Biochemist: The target is the acyl-CoA thioester hydrolase YbgC from Alphaproteobacteria.

Target sequence: MDGTFHDKIHRLELRVYYEDTDFSGVVYHANYLKFAERGRSGFLRLAGVVHSDLLAQTPPLAFVVRAMKIDFVAPARIDDVLEVDTIFTTARGPRLTAVQTIRCARRLLWSAEIDAACIDLDGKPRRMPADTAEKMASWLVEQPPDFTKLQTSEGK

Starting minibinder: SKEEEEKYRFTLEIEFEKISPKGTKAKVKLTAPSPSEKLVLEVIDAFKELQKKYEKLGFIANNNKYLLEIVEKAEKYAKKGEFEKALKELSN

Structural biologist: All the structures and outcomes we discuss are computed predictions, with no experimental measurement behind them.

Biochemist: What do the binder substitutions Tyr8→Leu and Phe10→Arg do?

Structural biologist: This mutant is less likely to bind, by the model. In the starting binder, both rings rest against target His29 and Phe72, and Tyr8 also covers target Val73 through Pro75. The mutant cannot be placed reliably on the target, so loss of aromatic packing is only a plausible explanation.

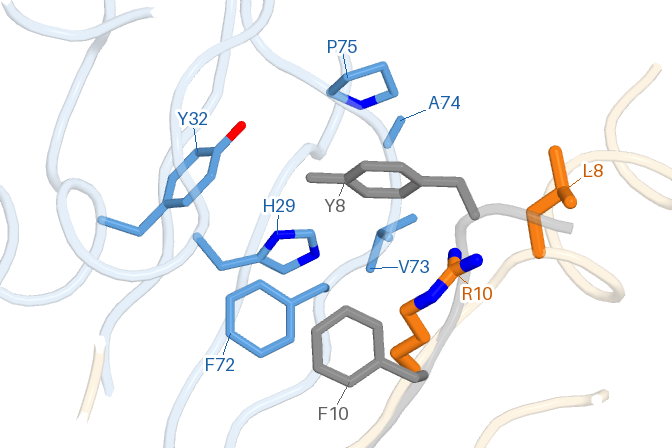
Tyr8→Leu and Phe10→Arg near target His29 and Phe72, with old side chains in gray, new ones in orange and target residues in blue. These views use one predicted model apiece and draw its polar contacts as dashes; only those that persist from model to model count as bonds in the text.

Biochemist: How about Phe10→Ser with Lys53→Met?

Structural biologist: The model finds this mutant far more likely to bind, and it becomes the parent sequence. Binder Ser10, in the first strand, gives up the ring's packing but keeps the backbone hydrogen bond to target Phe72. In the second helix, Lys53 pairs with target Glu37 but sits near the positive target Arg40; Met53 instead meets target Val64. Relief of crowding and of charge repulsion may both contribute.

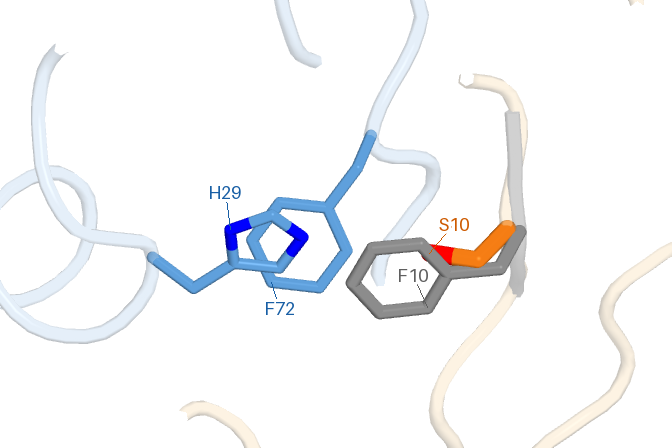
Phe10→Ser beside target His29 and Phe72.

Biochemist: On that parent sequence, what follows from Glu13→Val, Lys38→Ile and Phe59→Asn?

Structural biologist: Predicted binding becomes much less likely. Binder position 13 still touches target Lys69, but Ile38 cannot keep the salt bridge to target Asp22, and Asn59 loses the ring's hold on the target loop from Leu121 to Gly123. Either loss could matter.

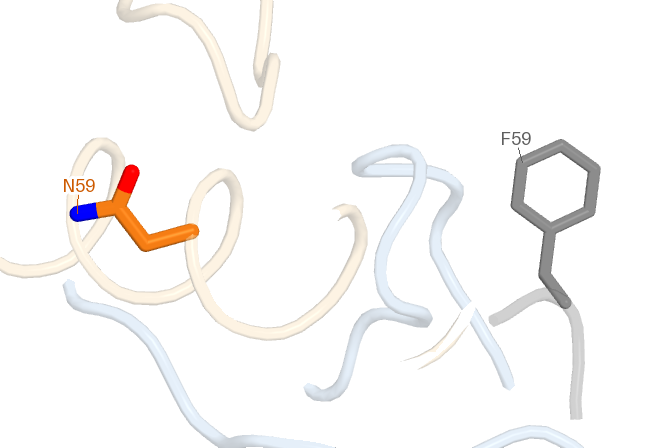
Phe59→Asn, with the old binder laid onto the new pose and no target residue near enough to draw.

Biochemist: And Ser10→Phe, Glu49→Lys and Lys73→Leu together?

Structural biologist: That mutant is far less likely to bind in the model. Binder Phe10 returns to target His29 and Phe72, the pose shifts, and binder Leu39 leaves that histidine. Binder Glu49 lies against target Leu33 and Lys34, whereas Lys49 moves to target Ala30, perhaps repelled by the target lysine. Binder position 73 makes no lasting contact.

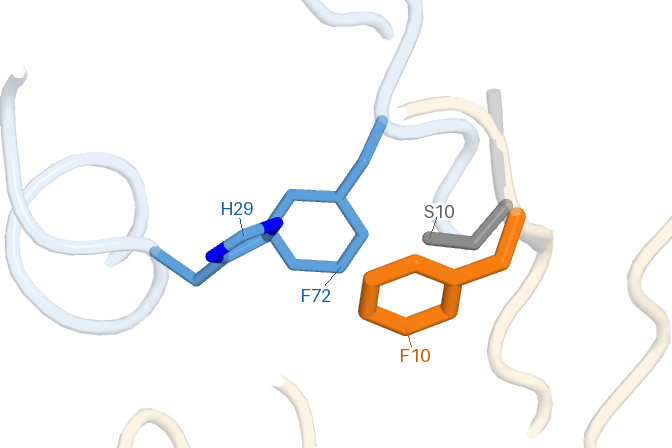
Ser10→Phe with target His29 and Phe72.

Biochemist: What about Glu5→Phe, Tyr8→Glu and Glu13→Lys?

Structural biologist: The modelled likelihood of binding falls. Binder positions 5 and 13 keep their target partners, Ala74 and Lys69. Glu8, however, only grazes target Phe72, where tyrosine spans a broad patch. A flexible, charged side chain is probably a poor cover for that largely nonpolar surface.

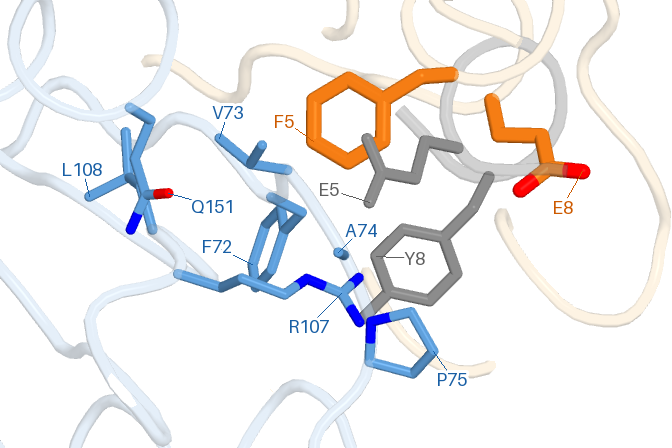
Tyr8→Glu and Glu5→Phe by target Phe72, Val73, Ala74 and Pro75.

Biochemist: Suppose Ser10→Phe comes with Leu39→Val.

Structural biologist: Then binding is much less likely, according to the model. Binder Phe10 settles against target His29, while the shorter Val39 no longer reaches it. Farther away, binder Phe59 slips off target Asp122 and Gly123. A small residue at binder position 10 with leucine at 39 may fit around the histidine better.

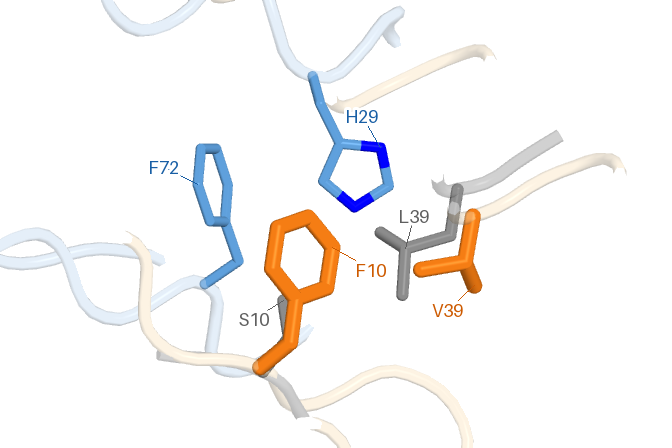
Ser10→Phe and Leu39→Val around target His29 and Phe72.

Biochemist: How does the mutant with Met53→Lys and Ala78→Ser fare?

Structural biologist: It is predicted to be less likely to bind. Binder Lys53 trades methionine's contact with target Val64 for the salt bridge to target Glu37, again close to target Arg40. Binder position 78 has no stable target contact, so the lysine is the likelier cause: a salt bridge may not repay lost packing and a neighboring like charge.

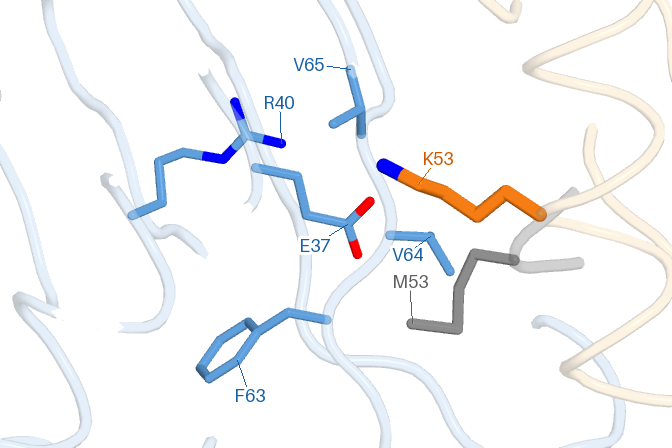
Met53→Lys among target Glu37, Arg40 and Val64.

Biochemist: What happens with Arg9→Gly, Ala46→Glu and Phe59→Leu?

Structural biologist: The model rates binding as less likely. Binder Gly9 loses side-chain contact with target Val73, though its backbone bonds to target Phe72. Glu46 brings a charge against target Ala30 and Leu33, which probably suit alanine better. Leu59 touches target Ile119 and Leu121 but leaves Asp122 and Gly123. These effects cannot be separated here.

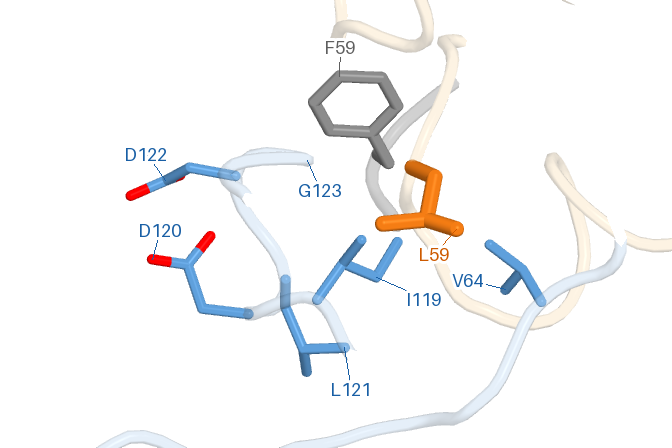
Phe59→Leu beside target Ile119 through Gly123.

Biochemist: And pairing Ser10→Phe with Phe59→Asn?

Structural biologist: The computed chance of binding drops sharply. As binder Phe10 meets target His29, binder Leu39 loses that contact and Glu42 parts from target Tyr28. Binder Asn59 still touches target Leu121 and hydrogen-bonds to target Asp122, but the new bond apparently does not offset the other changes.

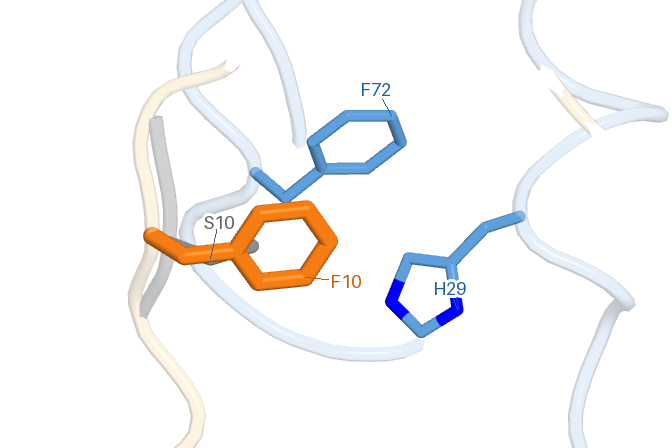
Ser10→Phe next to target His29 and Phe72.

Biochemist: What do Lys18→Arg and Met53→Lys give?

Structural biologist: A mutant much less likely to bind, by the model. Binder Lys53 again has both target Glu37 and Arg40 nearby, and binder Phe59 loses target Gly123. Neither residue at binder position 18 engages the target consistently, so the contacts do not explain why this decline exceeds that of the earlier Lys53 mutant.

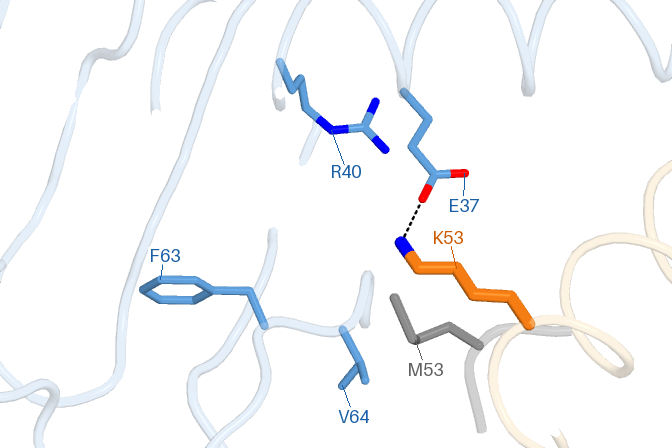
Met53→Lys near target Glu37, Arg40, Phe63 and Val64.

Biochemist: How about Tyr8→Ile with Phe16→Glu?

Structural biologist: Binding is far less likely in the prediction. In the parent sequence, Tyr8 covers the patch around target Phe72, and Phe16 lies against target Arg66 at the strand's other end. Removing both rings may loosen both ends, but there is no trustworthy pose from which to read new contacts.

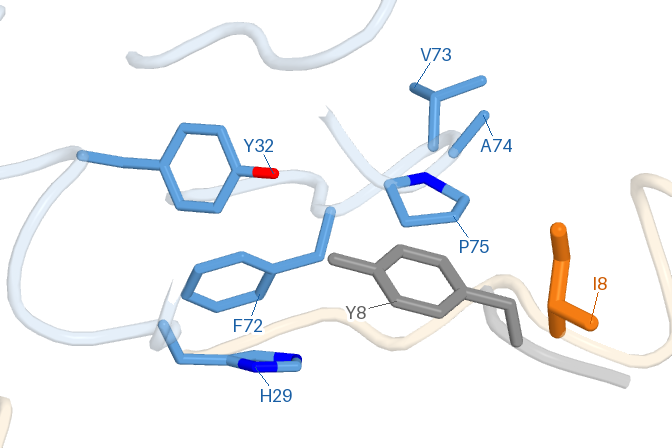
Tyr8→Ile with target His29, Tyr32 and Phe72 through Pro75.

Biochemist: Consider Lys2→Glu, Ser10→Phe and Lys85→Glu.

Structural biologist: By the model, this combination is much less likely to bind. Binder positions 2 and 85 have no persistent target partner before or after. Phe10 once more takes up target His29 while binder Leu39 loses it. That points toward the ring, although the two charge reversals could act indirectly.

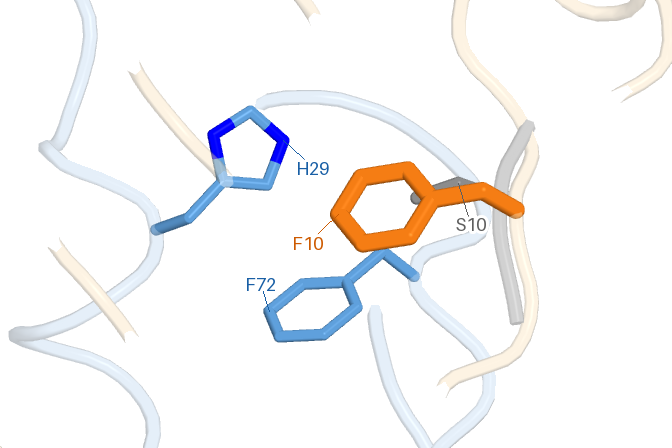
Ser10→Phe alongside target His29 and Phe72.

Biochemist: What if Ser10→Phe accompanies Tyr66→Phe?

Structural biologist: The mutant comes out less likely to bind in the model. Binder position 66 stays out of the interface. With Phe10 present, binder Leu12 loses target Phe72 and Leu39 loses target His29, suggesting competition for space. Binder Tyr8 gains hydrogen bonds to target His29 and Tyr32, which might soften the cost.

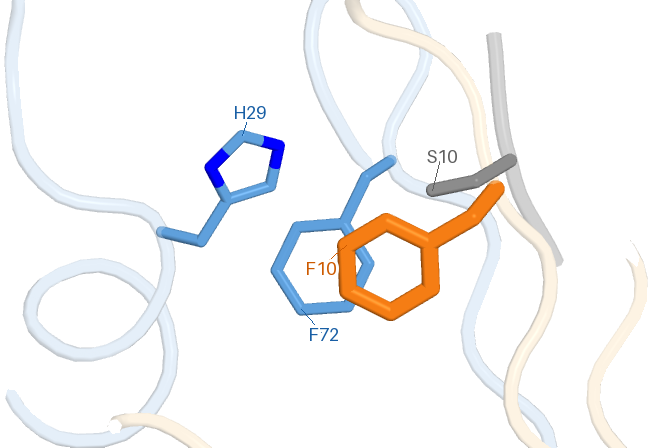
Target His29 and Phe72 beside the binder's Ser10→Phe substitution.

Biochemist: And Glu15→Asp with Leu57→Lys?

Structural biologist: The predicted likelihood of binding is about the same, and the parent sequence stays. Binder Asp15 keeps the contact with target Ala67. Lys57 stays against target Ala62, losing target Leu121 but hydrogen-bonding to the backbone of target Phe63, which may be a roughly even exchange.

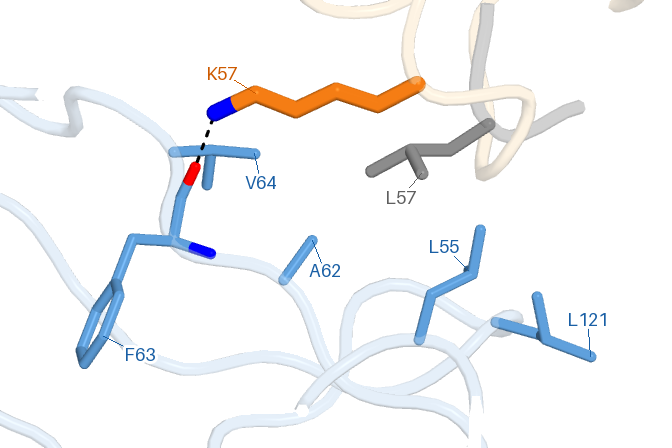
Leu57→Lys among target Ala62, Phe63 and Leu121.

Biochemist: What comes of Thr11→Val, Glu42→Thr and Leu50→Lys?

Structural biologist: The model makes this mutant far less likely to bind. Binder Val11 cannot keep threonine's hydrogen bond to target Asp71. Thr42 exchanges hydrogen bonds with target His29 for one to the backbone of target Ala30. Lys50 bonds to the backbone of target Val65 but abandons leucine's packing against target Leu33, Val65 and Met68, a hydrophobic patch where a charge is probably costly.

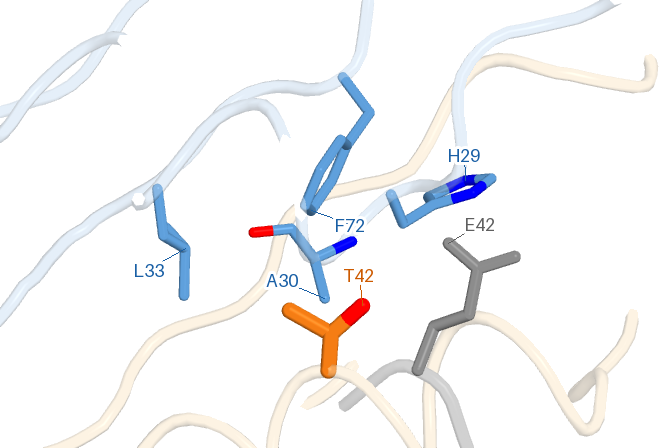
Glu42→Thr near target His29, Ala30 and Leu33, with the old binder laid onto the new pose.

Biochemist: How do Glu13→Val, Phe16→Gly and Glu49→Gln compare?

Structural biologist: They leave binding less likely, as modelled. Binder Val13 still meets target Lys69. Gly16 preserves the backbone bond to target Arg66 but has no side chain to lay against it, and glycine tends to destabilize strands. Gln49 keeps target Lys34 but loses Leu33, and binder Leu50 loses target Leu33 and Met68.

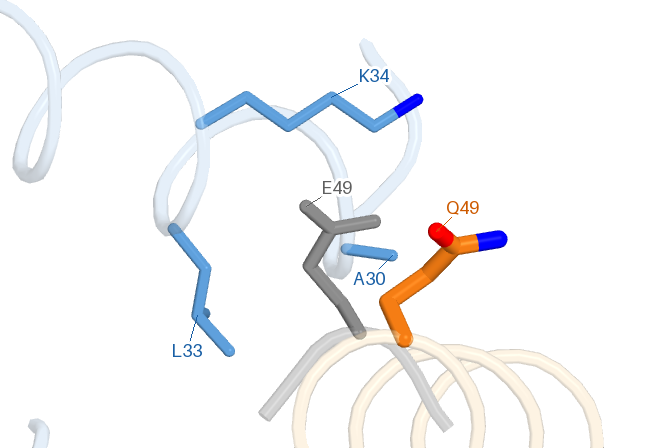
Glu49→Gln by target Ala30, Leu33 and Lys34.

Biochemist: What about Glu15→Arg, Tyr54→Phe and Leu57→Lys?

Structural biologist: This mutant is more likely to bind, by the model, and becomes the parent sequence. Binder Arg15 keeps target Ala67 and adds a salt bridge to target Asp115. Phe54 remains on target Val64 without tyrosine's hydrogen bond to the Val65 backbone, and Lys57 makes no lasting contact, losing target Ala62 and Leu121. Binder Met53 now lies against target Leu33 and Glu37. The salt bridge is an appealing explanation, but no mutant isolates it.

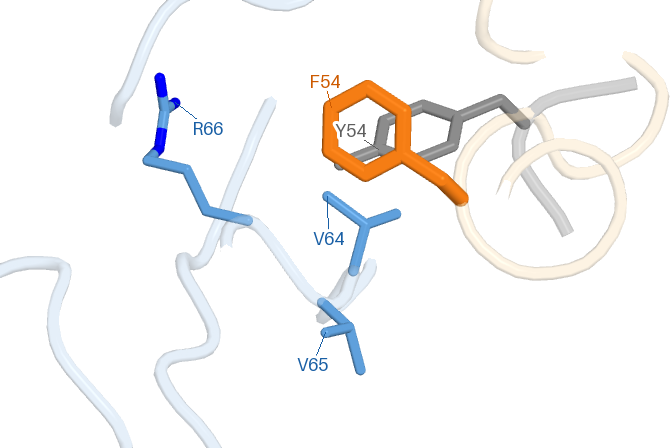
Tyr54→Phe near target Val64, Val65 and Arg66, with the old binder laid onto the new pose.

Biochemist: Which design is best overall?

Structural biologist: That one, carrying Phe10→Ser, Glu15→Arg, Lys53→Met, Tyr54→Phe and Leu57→Lys. It is predicted to be far more likely to bind than the starting binder, and its interface is modelled with confidence.

Final sequence: SKEEEEKYRSTLEIRFEKISPKGTKAKVKLTAPSPSEKLVLEVIDAFKELQKMFEKKGFIANNNKYLLEIVEKAEKYAKKGEFEKALKELSN

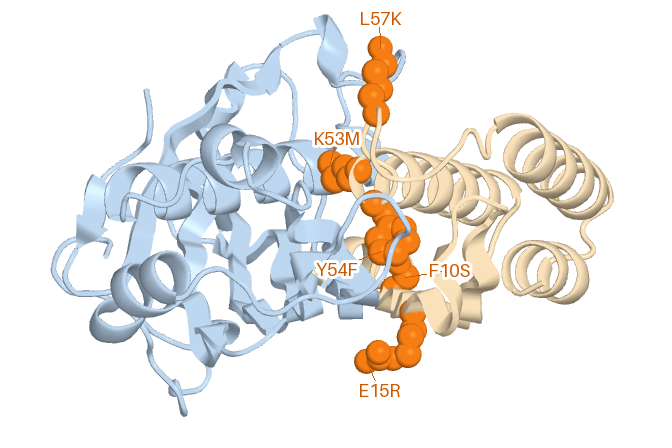
The whole final complex, with the target in pale blue, the binder in pale orange and side chains that differ from the start as orange spheres.

Biochemist: So what does this target want from a binder?

Structural biologist: The predictions favor a binder strand whose positions 10, 12, 14 and 16 pair through the backbone with target Phe72, Ile70, Met68 and Arg66. They favor aromatic rings around it: Tyr8 over target His29 and Phe72 through Pro75, Phe16 on target Arg66, and Phe59 by target Leu121.

Along the binder's second helix, they favor nonpolar Ala46, Leu50, Met53 and Phe54 over the surface formed by target Leu33, Val64, Val65 and Met68. A small serine at binder position 10 seems to leave room for Leu39 beside target His29, which binder Glu42 also holds. The favored design pairs binder Lys38 with target Asp22, and binder Arg15 with target Asp115.

The predictions disfavor mutants that restore binder Phe10, put lysine at 53 near target Arg40, add charge at binder positions 46 or 50, or remove the rings at 8, 16 or 59. Since every mutant combines substitutions, each preference is an inference, best supported where the pattern recurs.